# Designing an antibody Fv against a DUF1922 protein

The target is a DUF1922 domain-containing protein from Methanomicrobiales: MNSCTYYTYIVYLIIRCPGCLSFTYVDKYQKWKLCPVCSETINPGKVQVYLDVETPSEAEIITRQLQKYLKEKRKKDLDEEEIQQIREEYAGWVRSHPPV

The starting Fv, numbered sequentially along each chain: VH: QVQLVESGGGVVRPGRSLRLSCAASGFTFSSHSMNWVRQAPGKGLEWVAYINDDGSKKYYRDSVKGRFTISRDDSKNTLYLQMNSLRTEDTAVYYCAREGSSFWYKLFDIYEIDVWGLGTTVTVSS VL: DIVMTQSPLSLSVTPGEPASISCRSSQSLLNELGVYNLDWYLQKPGHSPQLLIYLASNRASGVPDRFSGSGSGTEYTLKISRVEAEDVGVYYCMQALVFPFTFGQGTKLEIK

Here is the predicted structure of the unmutated complex.
Amino acid sequence: MNSCTYYTYIVYLIIRCPGCLSFTYVDKYQKWKLCPVCSETINPGKVQVYLDVETPSEAEIITRQLQKYLKEKRKKDLDEEEIQQIREEYAGWVRSHPPV
Amino acid sequence: QVQLVESGGGVVRPGRSLRLSCAASGFTFSSHSMNWVRQAPGKGLEWVAYINDDGSKKYYRDSVKGRFTISRDDSKNTLYLQMNSLRTEDTAVYYCAREGSSFWYKLFDIYEIDVWGLGTTVTVSS
Amino acid sequence: DIVMTQSPLSLSVTPGEPASISCRSSQSLLNELGVYNLDWYLQKPGHSPQLLIYLASNRASGVPDRFSGSGSGTEYTLKISRVEAEDVGVYYCMQALVFPFTFGQGTKLEIK
Repeated sequence: MNSCTYYTYIVYLIIRCPGCLSFTYVDKYQKWKLCPVCSETINPGKVQVYLDVETPSEAEIITRQLQKYLKEKRKKDLDEEEIQQIREEYAGWVRSHPPV
Repeated sequence: QVQLVESGGGVVRPGRSLRLSCAASGFTFSSHSMNWVRQAPGKGLEWVAYINDDGSKKYYRDSVKGRFTISRDDSKNTLYLQMNSLRTEDTAVYYCAREGSSFWYKLFDIYEIDVWGLGTTVTVSS
Repeated sequence: DIVMTQSPLSLSVTPGEPASISCRSSQSLLNELGVYNLDWYLQKPGHSPQLLIYLASNRASGVPDRFSGSGSGTEYTLKISRVEAEDVGVYYCMQALVFPFTFGQGTKLEIK
């Protein structure tokens, strides 16, 4: 922490439901999630984490756009290169657009 | 070094066809959406056509729809513009234009043209 | 189609002095990320266009910090804090929010 203000960053994890394959997100400390699409219980510790994001607003938008992307490309999942790219580019975006 | 070189321009009569090519080098061509942009003599820039990275989406300005076809051959690192039924108002310098390869921008439909080719001249006259 | 209107269409500037170019869109260029899909290009005499500013306010790689972009909604401004001889050419704004992409008419910048 490089300032005198209180900063608490809650990390949100972008994941996919193992049952219906919908993108969703959880708070980093959340032990389980009920899938909002198919109601399957998700263990965040047992699924691929695609990306860590700083806000729930980002998580909402990113999950929606990832689902749209797979549909448009007729792909079943992101490949390893795409996952690495989104992680690197999100980090770059955050750096270029620092908090107020 | 990143480079885009257009070719295939020339002088033709109205109603004829030309095919423009854009040779790409110095980058992974298949990762980039591409555009054609034209500029009539002494005039401003005018967007013509777009093709995304895998070729599944193509868009055209209305005045060229049905006459022009954008395509790409990733094995040859080449973008194409097939121009049929050419009109005098199609007279312009045609630029090949590359979009950045950011996956983040692809997700959010951000179209950043970051590299332009040298241009090739098309003259349509009687 | 989104109409892009630039003003002025021509600008003559003494070296070392500031310059400012306006661009107005017929509708908001705001996207889902909360940024504006408005880009600025410079076409130097005899050359292809080159990107200066993207998403209204971000300088492209290699662009000097005397160039800045600002704006929101339907109104955007490109500023050059101290014009240099190499800055001559025609400046274009372009919206890239929706197809067809559309350019402003261009602003020709000359040195007095």

All structures and binding effects described here are computed, and none is measured.

## CDR-H3 and the target helices

Q: What do VH F103L and VL N58Q do to the starting design?

A: They are predicted to improve binding, and this variant becomes the current lead. The leucine gives up target L78 but still rests against Y69, E82, Q85 and I86, while the VH S101 backbone gains a hydrogen bond to target Q85. VL Q58, like the asparagine, only grazes target H97. A compact side chain may help the loop settle, though neither mutation is tested alone.

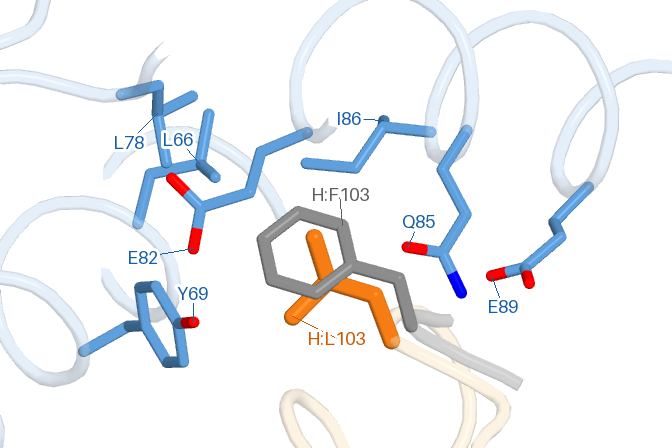
VH F103L near target Y69, L78 and I86, with the old side chain gray, the new one orange and target residues blue. These views use one predicted model apiece and draw its polar contacts as dashes; the description keeps to bonds found in a majority of the models.

Q: How does VH W104I fare?

A: Predicted binding is about the same, so the lead stands. Isoleucine stays against target E89 and Y90 but leaves I62 and W93. VH F108 moves onto both and VH I110 reaches target W93, which may compensate for the missing ring.

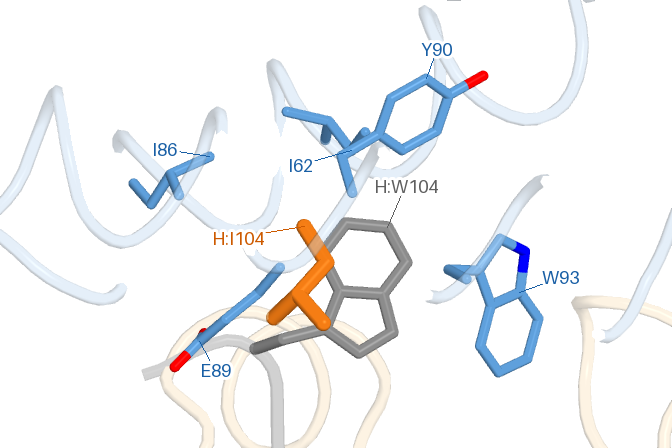
VH W104I beside target I62, Y90 and W93.

Q: What follows from VH D53Y with VH L107I?

A: The calculation strongly disfavors the pair. Tyrosine hydrogen-bonds to target Y69 and lies against K73, but cannot keep the aspartate's salt bridge to that lysine. VH I107 loses target I86. The missing charge is a plausible cost, though either mutation could be responsible.

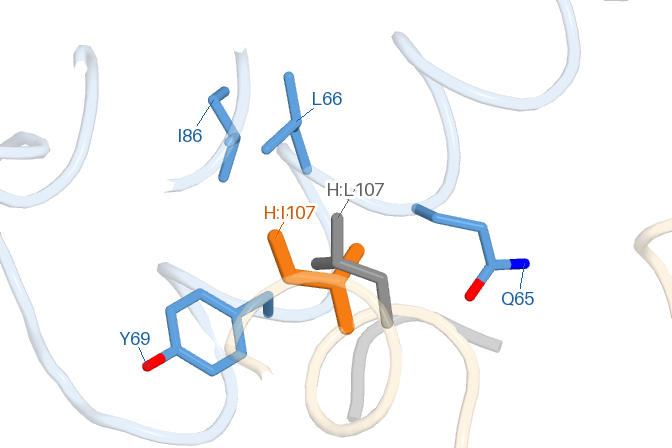
VH L107I among target Q65, L66, Y69 and I86.

Q: And VH L103D on its own?

A: Predicted binding is much weaker. The leucine lies against target Y69 and I86, with E82 and E89 close by, whereas the variant cannot be placed reliably. Aspartate probably pays for burying its charge and for approaching other acids.

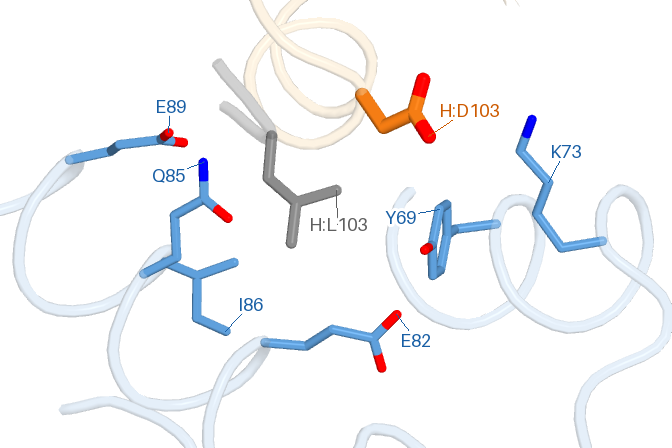
VH L103D with target Y69, E82, I86 and E89.

## The CDR-H2 edge

Q: What is the effect of VH S56K?

A: The calculation is indifferent, and serine stays. It has no lasting contact, while lysine brings a positive charge near target R74. A flexible side chain at the rim can presumably accommodate that repulsion.

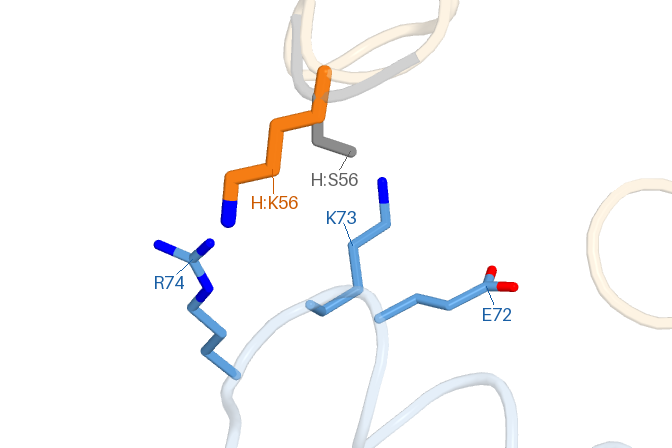
VH S56K near target E72, K73 and R74.

## CDR-H3 and CDR-L1

Q: How do VH S102K, VH L107I and VL L33N perform together?

A: They are predicted to impair binding greatly. Lysine touches target E89 without the serine's hydrogen bond, and isoleucine again loses I86. VL residue 33 leaves target W93 to hydrogen-bond with R64 and Q65, and VH Y105 also loses that tryptophan. The new polar contacts apparently fail to repay these losses.

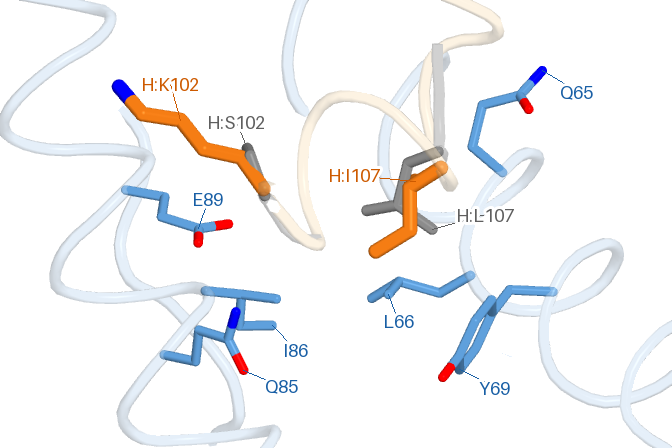
VH L107I and VH S102K with target Y69, I86 and E89.

Q: What about VH W104L, VH L107V and VL E32M?

A: Predicted binding is stronger, and all three enter the current lead. VH L104 trades target I62 for I86 while keeping E89, Y90 and W93. VH V107 releases target I86 and gains a backbone hydrogen bond to Q65. VL M32 leans on target Q65, replacing a hydrogen bond there and a salt bridge to R64. The smaller VH side chains may fit well together, but the credit cannot be divided.

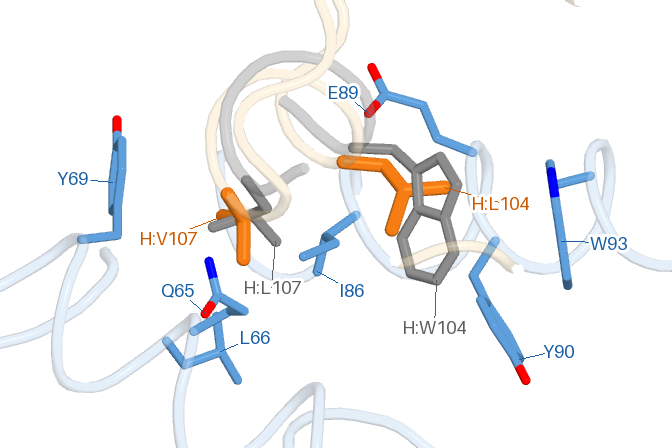
VH W104L and VH L107V with target Q65, I86, Y90 and W93.

## Around target K73 and E89

Q: Where do VH D54Y and VL M32D take the design?

A: This variant is heavily disfavored by the calculation. Tyrosine lies along target E72 and K73 in place of a salt bridge to K73. VL D32 abandons target Q65 and scarcely reaches I61, and the backbone bond from VH V107 to target Q65 disappears. Either site could account for the decline.

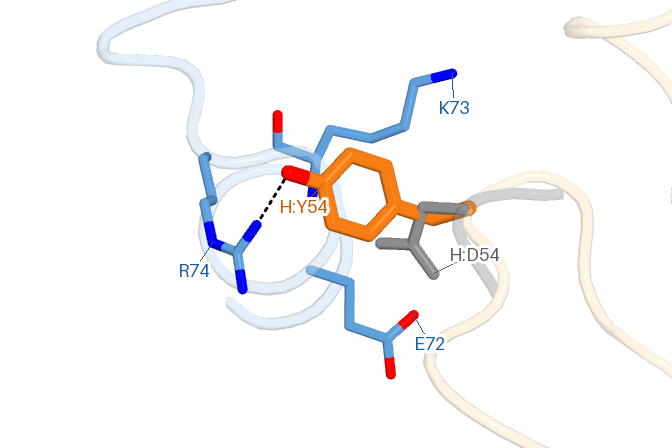
VH D54Y near target E72, K73 and R74, with the old binder laid onto the new pose.

Q: Does VH S102T change anything?

A: Predicted binding holds level, and the lead keeps serine. Threonine touches target E89 but drops the hydrogen bond, suggesting that this bond is dispensable when the replacement is small.

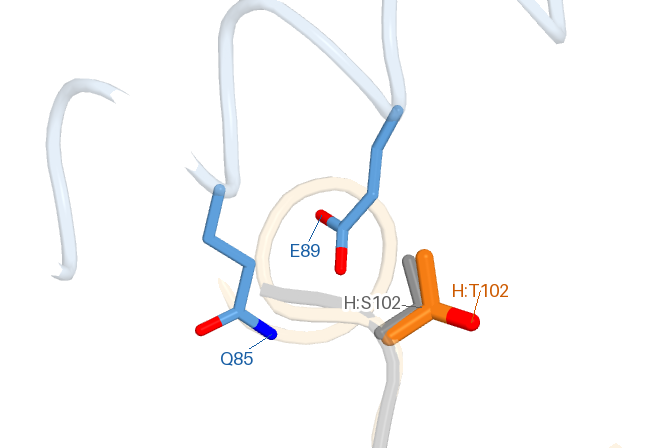
VH S102T beside target Q85 and E89.

Q: What comes of combining VH N52L, VH D53G and VH V107L?

A: Predicted binding is weaker. VH residue 52 loses a marginal contact with target K73, and glycine removes a salt bridge to it. The restored VH L107 regains target I86 as VH L104 loses it. Since that is largely an exchange, the salt bridge seems the likelier cost.

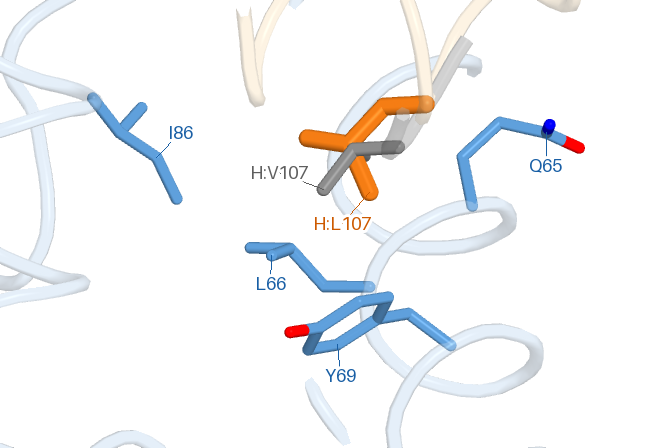
VH V107L among target Q65, L66, Y69 and I86.

## CDR-H3 and its neighboring loops

Q: How does the calculation treat VH L104R with VH K106M?

A: It disfavors them by a wide margin. In the lead, VH L104 meets target I86, E89, Y90 and W93, while VH K106 just brushes target Y69. No dependable structure emerges for the variant, so a mismatch between arginine and this largely nonpolar patch is only an inference.

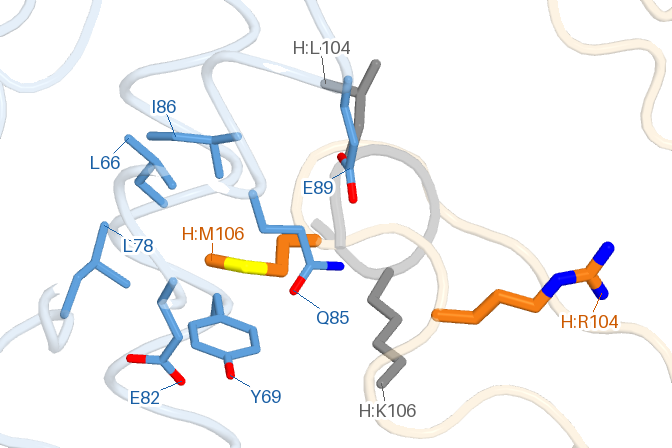
VH K106M and VH L104R with target Y69, I86 and E89.

Q: What happens with VH D53Q and VH V107H?

A: Predicted binding is far weaker. The new contacts are too uncertain to read. Neutral glutamine cannot preserve the salt bridge to target K73, and histidine may be too bulky or polar for the valine's place beside target L66 and Y69.

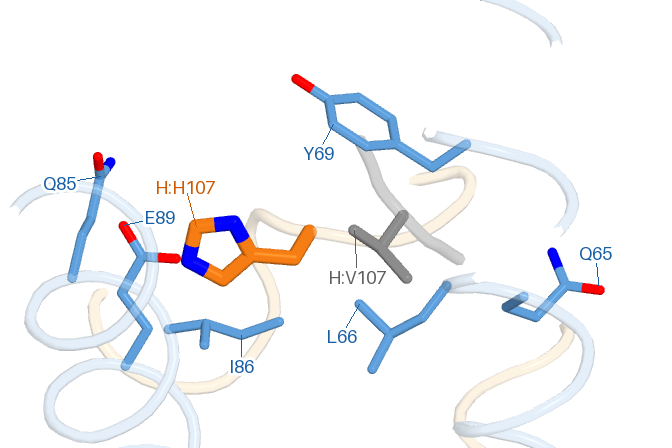
VH V107H near target Q65, L66 and Y69, with the variant laid onto the earlier design's pose.

Q: And the set VH D54F, VH V107S and VH F108Y?

A: It is predicted to impair binding severely, and yields no trustworthy placement. Chemically, it removes an acid facing target K73, reduces nonpolar surface beside L66 and Y69, and adds a hydroxyl near I61 and I62. Any of these might contribute.

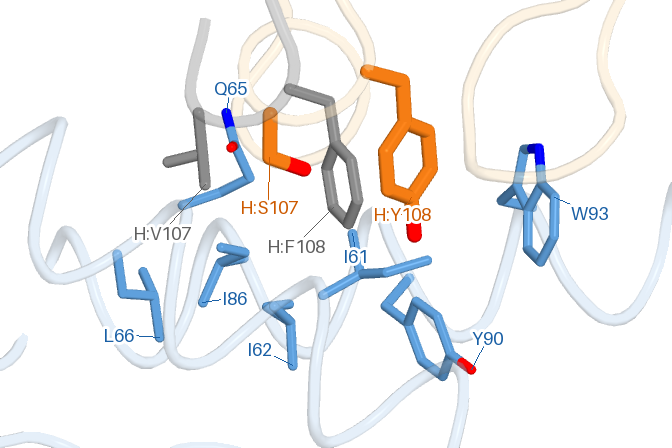
VH V107S and VH F108Y near target I61, I62 and L66, with the variant overlaid on the earlier design's pose.

Q: What does VH F108L do alone?

A: It is favored by the calculation and joins the current lead. Phenylalanine contacts target I61, I62 and Q65, whereas leucine keeps only Q65. VH L104 also loses target W93. These contacts do not explain the gain.

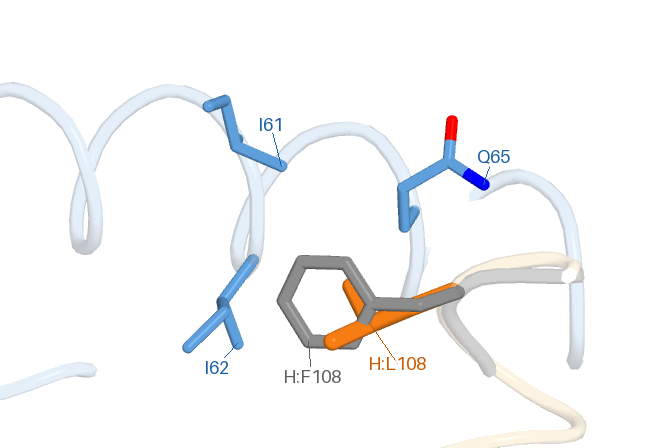
VH F108L beside target I61, I62 and Q65.

Q: How do VH G100I, VH D109E and VL V35A compare with the lead?

A: Predicted binding is essentially unchanged, so none is kept. VH residue 100 still makes no stable contact. Glutamate preserves the salt bridge to target K68 but approaches the like-charged E72, and VL residue 35 switches from target H97 to W93. The effects may be small or may cancel.

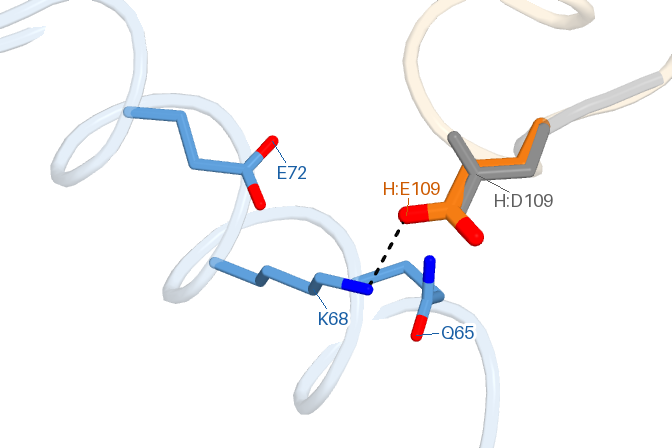
VH D109E with target Q65, K68 and E72.

Q: What if VH D109E accompanies VH L103D?

A: The pair is strongly disfavored by the calculation, with no reliable arrangement on the target. This echoes VH L103D alone, so replacing the leucine beside target Y69 and I86 is the likely cause.

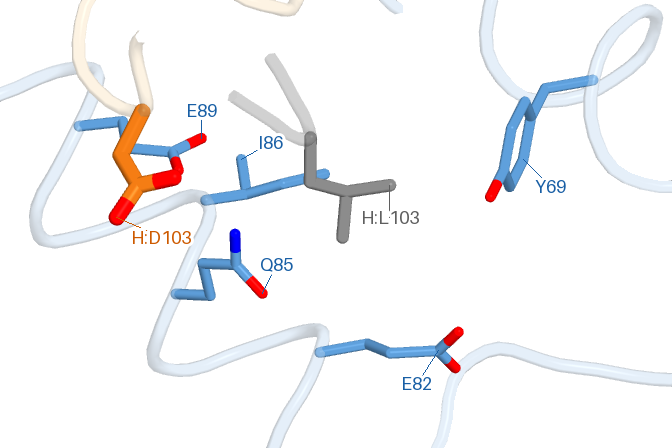
VH L103D near target Y69, E82 and I86, with the variant superimposed on the earlier design's pose.

## The whole interface

The best design carries VH F103L, W104L, L107V and F108L, plus VL E32M and N58Q. Its predicted binding is much stronger than the starting design's, and its interface is modelled with confidence.

Final sequence: VH: QVQLVESGGGVVRPGRSLRLSCAASGFTFSSHSMNWVRQAPGKGLEWVAYINDDGSKKYYRDSVKGRFTISRDDSKNTLYLQMNSLRTEDTAVYYCAREGSSLLYKVLDIYEIDVWGLGTTVTVSS VL: DIVMTQSPLSLSVTPGEPASISCRSSQSLLNMLGVYNLDWYLQKPGHSPQLLIYLASQRASGVPDRFSGSGSGTEYTLKISRVEAEDVGVYYCMQALVFPFTFGQGTKLEIK

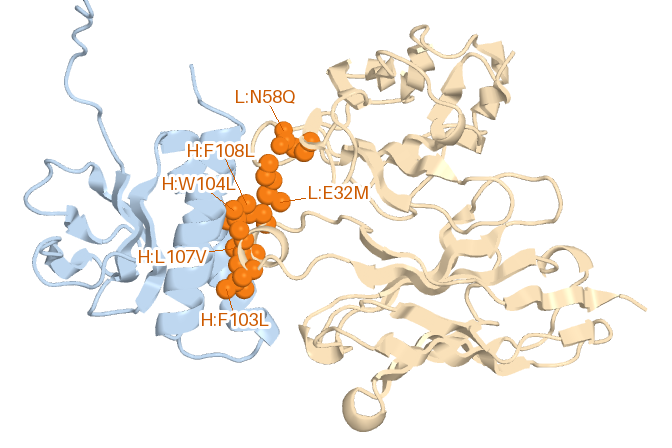
The final complex, with the target pale blue, the binder pale orange and side chains that differ from the start as orange spheres.

The predictions favor compact nonpolar side chains in CDR-H3: leucine at VH 103 against target Y69 and I86, leucine at VH 104 against target Y90, valine at VH 107 beside target L66, and leucine at VH 108 on target Q65. The loop's backbone hydrogen-bonds to target E89 and Q65, and large aromatic rings appear unnecessary at these positions.

Around that core, they favor keeping acids at VH 53 and 54 for target K73 and at VH 109 for target K68, while VH K57 pairs with target E72. Nonpolar VL M32 covers target I61 and Q65, VL L33 covers target W93, and VL V35 and Q58 meet target H97, the glutamine through a hydrogen bond.

The clearest thing to avoid is aspartate at VH 103. Variants that remove either CDR-H2 acid, put arginine at VH 104, or place isoleucine or a polar residue at VH 107 are also disfavored by the calculation, although that evidence comes only from combined mutations.